# Nanobody contacts with a FeoA-like domain

The target is a ferrous iron transporter FeoA-like domain-containing protein from Planctomycetota, possibly a single domain of it.

Target sequence: MVNSVVSLKTLLPGQFGEVFRLEGRPEDIHRLEEFGLGRGTRIEMFRAGNPCIVRMGSNKVCLRLDRALDVLVRSVG

Starting nanobody (VHH): QVQLVESGGGLAQAGGSLRLSCAASGRTSSISIMAWFRQPPGKEREFVAAGLWSGDYTYYADSVKGRFTISRDNAKNTVYLQMNSLKPEDTAVYYCAAIGIGNFDGPEGYDYWGQGTQVTVSS

This is the structural model for those sequences.
Amino acid sequence: MVNSVVSLKTLLPGQFGEVFRLEGRPEDIHRLEEFGLGRGTRIEMFRAGNPCIVRMGSNKVCLRLDRALDVLVRSVG
Amino acid sequence: QVQLVESGGGLAQAGGSLRLSCAASGRTSSISIMAWFRQPPGKEREFVAAGLWSGDYTYYADSVKGRFTISRDNAKNTVYLQMNSLKPEDTAVYYCAAIGIGNFDGPEGYDYWGQGTQVTVSS
Repeated sequence: MVNSVVSLKTLLPGQFGEVFRLEGRPEDIHRLEEFGLGRGTRIEMFRAGNPCIVRMGSNKVCLRLDRALDVLVRSVG
Repeated sequence: QVQLVESGGGLAQAGGSLRLSCAASGRTSSISIMAWFRQPPGKEREFVAAGLWSGDYTYYADSVKGRFTISRDNAKNTVYLQMNSLKPEDTAVYYCAAIGIGNFDGPEGYDYWGQGTQVTVSS
């Protein structure tokens, strides 16, 4: 039985994920946390692509994700 | 380093049109979003419009939606704000702004700003 943990960038527009883990250099992780992308945060893929736009409540954040910086989420629909 | 320079401001009559330009120079490859903000007399700077540097996503404040259009000329590293159906309440200093990553629907998230261009709409 596998819980679906995927890269945020694989979500389709309108899908939600819950932040499971941030991957990257410590300074980049801290910056993402300052944007509000901490573990347990529910986020919506608002605009897919790279850069992508995600929504957390009323806030929208533009992100560039790659092999060196990624956000892993549990898909919640 | 990114430098932004606005132009195209001026005087317009209500119902008229103006087109603002924002020329970007420097390390423009670091830009993800370009935006326009404005500061009406005696008020705080407020969001107007934003778009992906790639040009395929745009987002507008409700007060300008349907009247203002943000666009980009890829060849010139220039972003435009086409302002139609102007109203006296559109009078403000208009600022161009840019961000690489982060929050983009408020001014606090933007890394780079122009000096501003005055737009005045008379009744």

Residues are numbered sequentially along each chain, not by an antibody scheme. All structures and binding effects here come from building and scoring computer models, not from measurement.

The starting design uses all three binding loops. In CDR3, Gly102 forms a backbone-to-backbone hydrogen bond with Cys62 in a target strand, flanked by hydrophobic contacts from Ile101 and Phe104. CDR2 brings Leu52, Asp56 and Tyr57 to target Arg47, with Asp56 forming a salt bridge. CDR1 lies against target Pro51, Cys62 and Arg64.

Each variant is built on, and compared with, the current lead, the best design up to that point. Mutations are always in the binder.

## The strand at Cys62 and the loop at Arg64

Gly102Ala/Asn103Pro alters the glycine bonded to target Cys62 and an asparagine that only grazes target Phe35, Asn59, Lys60 and Val61. The variant is inferior by the score, and the model cannot place it reliably. Alanine may crowd the strand, or proline may distort the loop by restricting its backbone; this pair cannot separate the two.

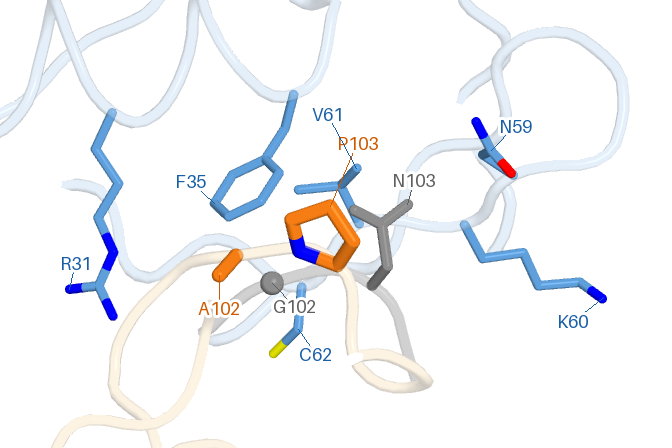
Gly102Ala/Asn103Pro near target Phe35, Lys60, Val61 and Cys62, with old side chains gray, new ones orange and target residues blue. Throughout, dashed lines are the polar contacts of just the one model drawn; the discussion ignores those that don't recur across predictions.

Ile31Ser changes a CDR1 residue that bonds to target Arg64 through its backbone. The predicted effect is neutral. Serine hardly reaches Arg64, while in CDR3 Ile101 gains contact with target Asp28, and the backbones of Ile101 and Gly109 bond to target Arg31. The isoleucine side chain at 31 seems to contribute little, and the starting design remains the lead.

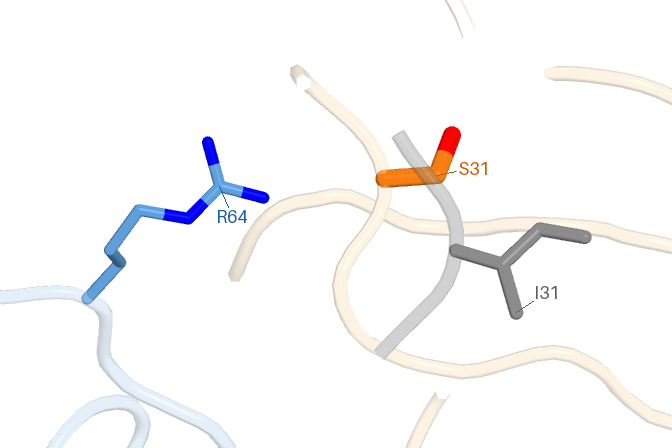
Ile31Ser beside target Arg64.

## CDR2 and the patch around Arg47

Tyr57Phe removes the hydroxyl from a ring resting against target Phe46, Arg47 and Ile53. The variant is predicted to bind better and becomes the current lead. Phenylalanine keeps the same neighbors, and binder Tyr59 gains a hydrogen bond to target Lys60. This largely hydrophobic patch probably needs only the ring, and dropping the hydroxyl may spare the cost of pulling it out of water.

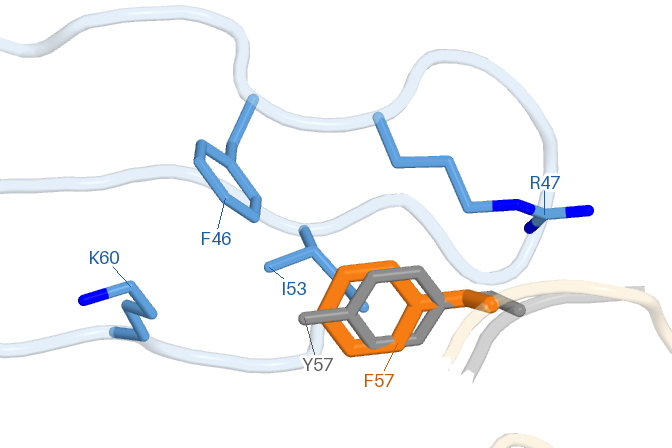
Tyr57Phe with target Phe46, Arg47, Ile53 and Lys60.

Leu52Asp puts an acid in place of a leucine lying against target Arg47. The predicted effect is strongly negative, and no dependable pose emerges. An acid beside arginine looks attractive, but binder Asp56 already pairs with that charge. Leucine more likely serves to cover the arginine's hydrocarbon stem.

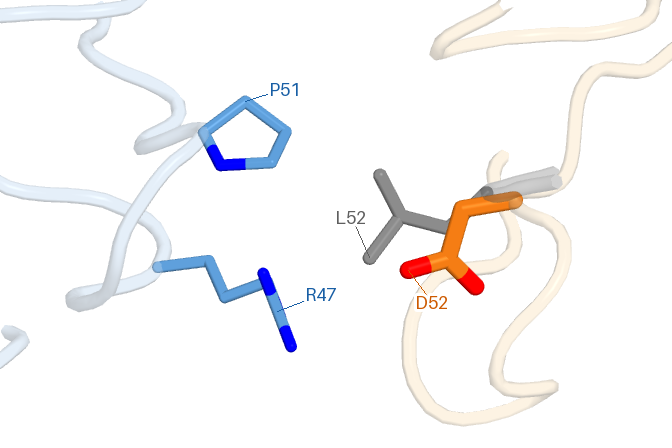
Leu52Asp, overlaid on the earlier pose, near target Arg47 and Pro51.

## CDR3 along Lys60 to Cys62

Gly102Ala/Asp105Leu changes the glycine bonded to target Cys62 and an aspartate in faint contact with target Ser58, Asn59 and Lys60. It is far inferior by the score, with no trustworthy placement. Ala102 is shared with the earlier unplaced variant, which casts suspicion on it, though leucine may also suit these polar neighbors poorly.

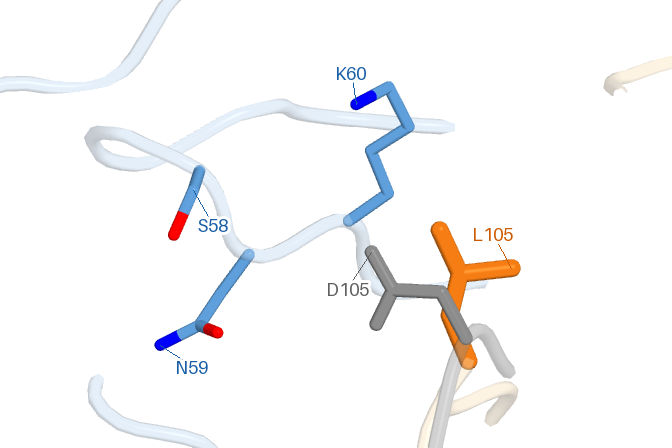
Asp105Leu, overlaid on the earlier pose, near target Ser58, Asn59 and Lys60.

Phe104Ile replaces a ring that contacts target Ile53, Lys60 and Val61, at a position whose backbone bonds to that of Lys60. The predicted effect is positive, and the mutation joins Phe57 in the lead. Isoleucine keeps the backbone bond and the contacts with Ile53 and Lys60, while binder Asp105 gains a hydrogen bond to the Lys60 backbone. A smaller, beta-branched side chain favors extended backbone and may let the loop settle along the strand.

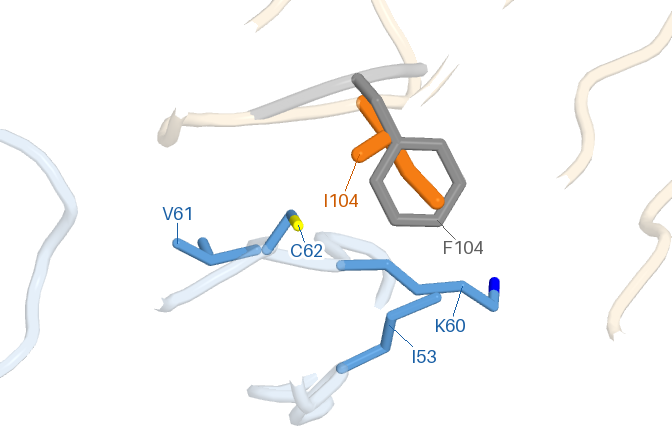
Phe104Ile with target Ile53, Lys60, Val61 and Cys62.

## Around Leu63 and Arg64

Ser29Val alters a CDR1 residue whose backbone bonds to target Arg64. The score is essentially unchanged, so Ser29 stays. Valine has only marginal contact with Arg64, suggesting that neither this bond nor this side chain matters much alone.

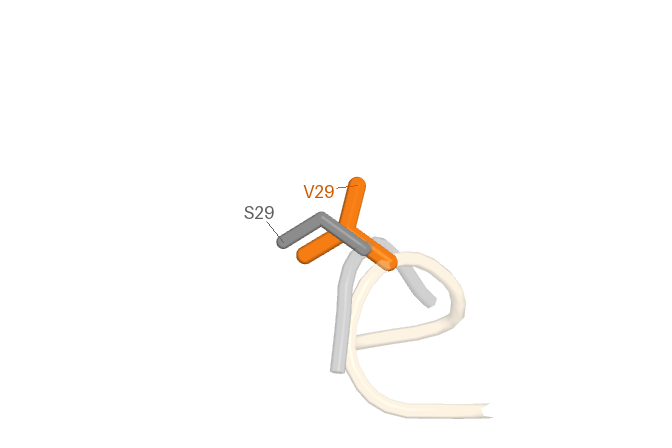
Ser29Val, with no target residue close enough to be drawn.

Ile101Gln/Asn103Leu replaces an isoleucine touching target Arg31, Phe35, Leu63 and Arg64, and an asparagine that skims target Asn59, Lys60 and Val61. The pair is superior by the score, and both mutations carry forward. Gln101 stays against Leu63 and hydrogen-bonds to the Arg64 backbone, while Leu103 meets Phe35 and Asn59.

Elsewhere, binder Leu52 reaches target Ile53 and binder Ile104 reaches target Val61 and Cys62, although the lead gives up Phe57's contact with target Arg47 and Tyr59's bond to target Lys60. The exchange plausibly puts an amide beside available backbone and a hydrophobe beside an aromatic ring, but neither mutation can be credited alone.

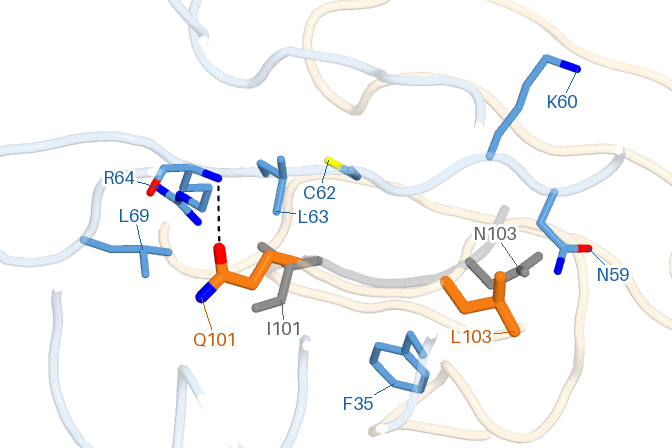
Ile101Gln/Asn103Leu with target Phe35, Asn59, Leu63 and Arg64.

## CDR3 between helix and strand

Gly102Trp/Gly109Tyr puts rings on two glycines whose backbones bond to target Cys62 and Arg31, respectively. The variant is predicted to bind much worse. Trp102 keeps its bond and contacts target Asp28, Arg31, Leu32 and Phe35, while Tyr109 trades its bond for contact with Phe35. However, binder Asp56 loses its salt bridge to target Arg47, and Leu52 and Ile104 lose touch with target Ile53 and Val61. The added bulk may lever the binder out of position.

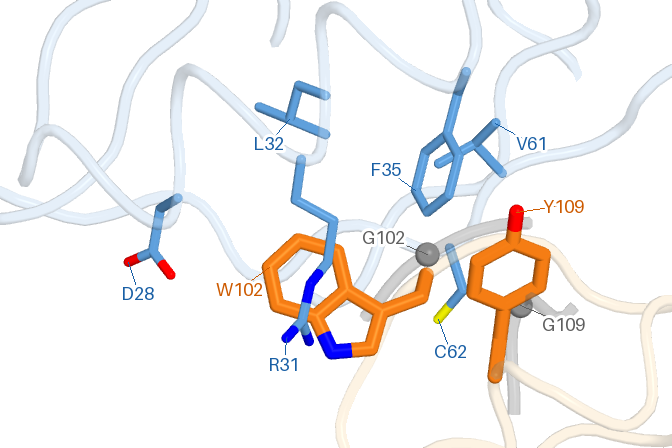
Gly102Trp/Gly109Tyr with target Asp28, Arg31, Leu32, Phe35 and Cys62.

Gly109Gln changes only the glycine bonded to target Arg31. The predicted effect is negative. That bond goes, and both Gln109 and binder Gln101 now touch target Phe35, while binder Leu103 no longer does. Ile104 and Asp105 also lose contact with target Val61 and Asn59. A side chain at 109 appears to displace the middle of CDR3.

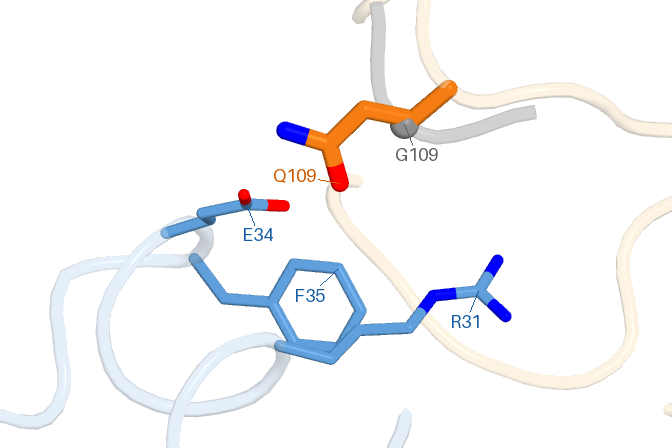
Gly109Gln near target Arg31, Glu34 and Phe35.

Gln101Ile/Ile104Leu undoes the glutamine that touches target Leu63 and bonds to Arg64, and reshapes the residue lying against target Ile53, Lys60, Val61 and Cys62. The result is far inferior by the score. Ile101 contacts target Asp28, Leu63, Arg64 and Leu69 but cannot supply the side-chain hydrogen bond. Leu104 holds only Lys60, and binder Asp105 loses its links to target Asn59 and Lys60. Either mutation could be responsible, but the thinner contact at 104 suggests that branching matters as well as hydrophobicity.

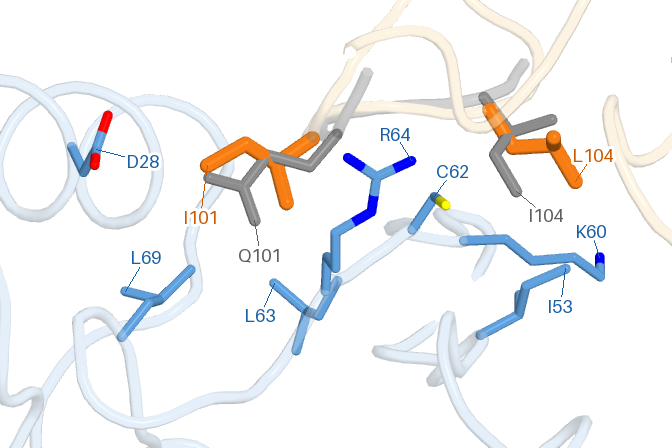
Gln101Ile/Ile104Leu with target Ile53, Lys60, Cys62, Leu63 and Arg64.

## The charges at Lys60 and Arg31

Tyr59Asp/Ile99Thr changes a CDR2 tyrosine resting on target Lys60 and a CDR3 isoleucine with no steady target contact. Predicted binding is about the same, and neither mutation is kept. Asp59 forms a salt bridge with Lys60, and Thr99 brushes target Arg31. Binder Asp105 loses its links to target Asn59 and Lys60, and Gly109 its bond to Arg31, so gains and losses may cancel.

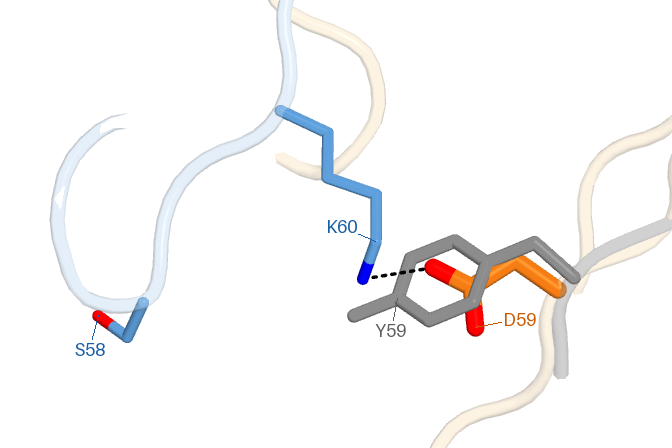
Tyr59Asp near target Ser58 and Lys60.

Asp111Tyr replaces the acid that forms a salt bridge with target Arg31. The variant is predicted to bind worse. Tyrosine still lies against the arginine, and binder Phe57 regains target Arg47, but Asp105 loses target Asn59. Ring contact is apparently a poor substitute for the charge pair.

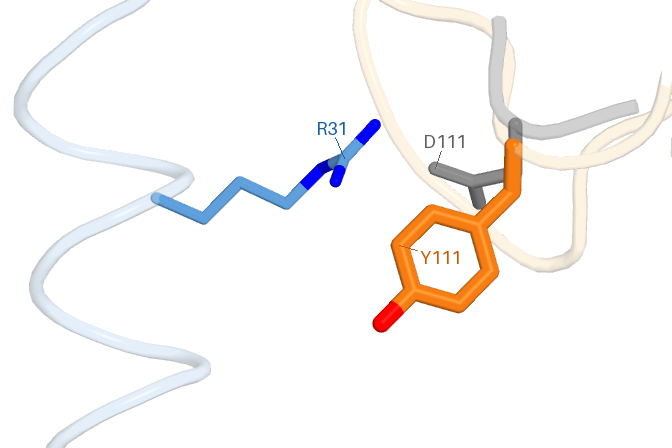
Asp111Tyr beside target Arg31.

## The center of CDR3

Ile104Asn/Glu108Leu alters the isoleucine lying across target Ile53 and Lys60 to Cys62, and a glutamate that only skirts target Arg31 and Phe35. The predicted effect is strongly negative, and the pose is unresolved. A polar amide on that hydrophobic surface is the likelier cause, though Leu108 cannot be excluded.

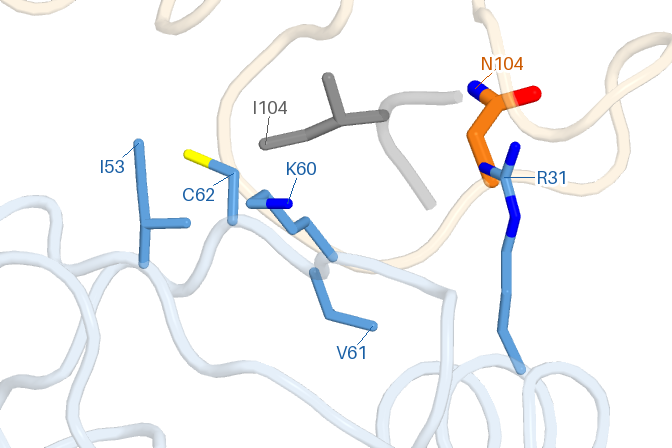
Ile104Asn, overlaid on the earlier pose, with target Ile53, Lys60, Val61 and Cys62.

Gly102Ser changes only the glycine bonded to target Cys62. It is far inferior by the score and cannot be placed with confidence. Here the loss belongs to position 102 alone. Small side chains may not fit, or the loop may need a backbone shape that favors glycine. Tryptophan does keep the bond, but in a variant that loses contacts elsewhere.

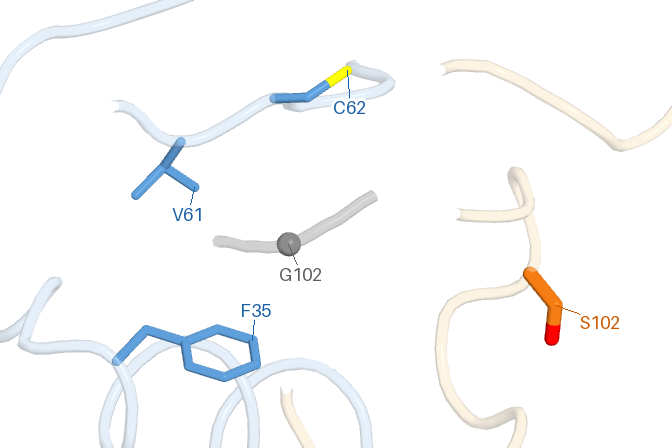
Gly102Ser, overlaid on the earlier pose, near target Phe35, Val61 and Cys62.

## CDR1 and the helix face

Ile31Asp puts a charge on a CDR1 residue that, in the current lead, scarcely touches target Arg64. The variant is predicted to bind much worse. Asp31 lies against target Asn50 and Pro51 rather than pairing with the arginine. Binder Gln101 gains contact with Arg64, but Ser29 and Ser32 lose their bonds to it, and Ser32 leaves Pro51. Since serine is tolerated at 31 in the starting design, the likely problem is a charge that shifts CDR1, rather than the missing isoleucine.

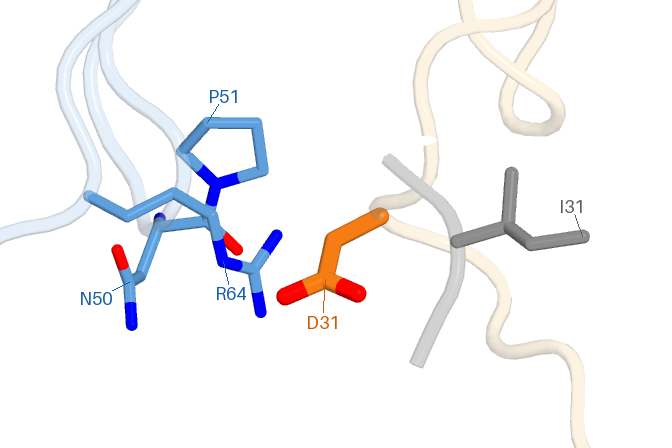
Ile31Asp, with the old binder overlaid on the new pose, near target Asn50, Pro51 and Arg64.

Gly109Arg adds a long, basic side chain to the glycine bonded to target Arg31. The predicted effect is strongly negative. Arg109 forms a salt bridge with target Glu34, but the backbone bond goes. Binder Leu103 moves from target Phe35 to Val61, while Ile104 and Asp105 lose target Val61 and Asn59. As with glutamine, the new contact seems to come at the expense of CDR3's fit.

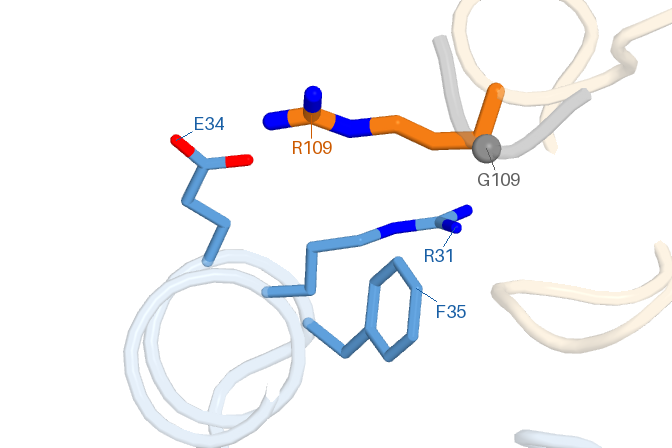
Gly109Arg near target Arg31, Glu34 and Phe35.

Ser29Glu introduces an acid where the binder's backbone bonds to target Arg64. The predicted effect is negligible, and the lead stands. Glutamate keeps that bond and adds no salt bridge. As with valine, the side chain probably contributes little to the interface.

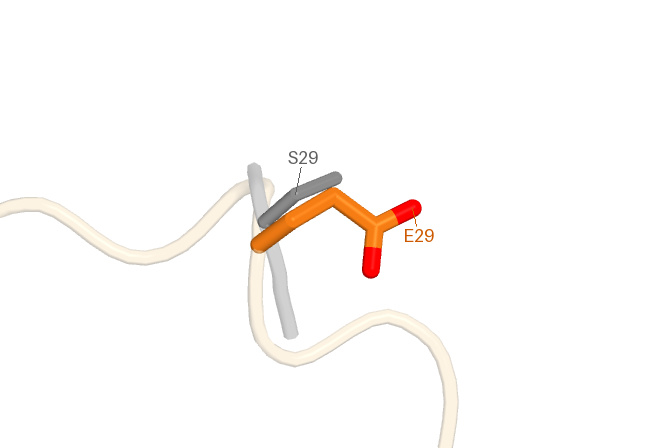
Ser29Glu, with no target residue near enough to be drawn.

## What the predictions favor

The best design carries Tyr57Phe/Ile101Gln/Asn103Leu/Phe104Ile. It is predicted to bind far better than the start, and its modelled interface is moderately confident.

Final sequence: QVQLVESGGGLAQAGGSLRLSCAASGRTSSISIMAWFRQPPGKEREFVAAGLWSGDFTYYADSVKGRFTISRDNAKNTVYLQMNSLKPEDTAVYYCAAIGQGLIDGPEGYDYWGQGTQVTVSS

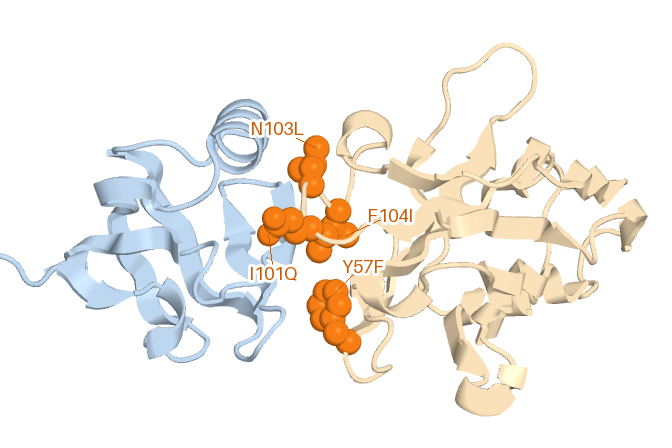
The whole final complex, with the target pale blue, the binder pale orange and the side chains that differ from the start as orange spheres.

The predictions favor a CDR3 that follows the target strand closely, with Gly102 bonded to target Cys62 and beta-branched, hydrophobic Ile104 bonded to target Lys60 and covering target Ile53 and Val61. Gln101 at the target's Arg64 backbone and Leu103 at its Phe35 are favored as a pair. At the helix, binder position 109 is best left as glycine, with an acid at 111 for target Arg31.

In CDR2, the models prefer Phe57 against target Phe46 and Ile53, and hydrophobic Leu52 beside the salt bridge from Asp56 to target Arg47. In CDR1, Ser32 contacts target Pro51 and Arg64, while position 29 tolerates varied side chains.

The predictions argue against side chains at binder positions 102 and 109, and against aspartate at 31 or 52. A new salt bridge or aromatic contact brings no predicted gain in these variants when it comes with the loss of contacts along the strand.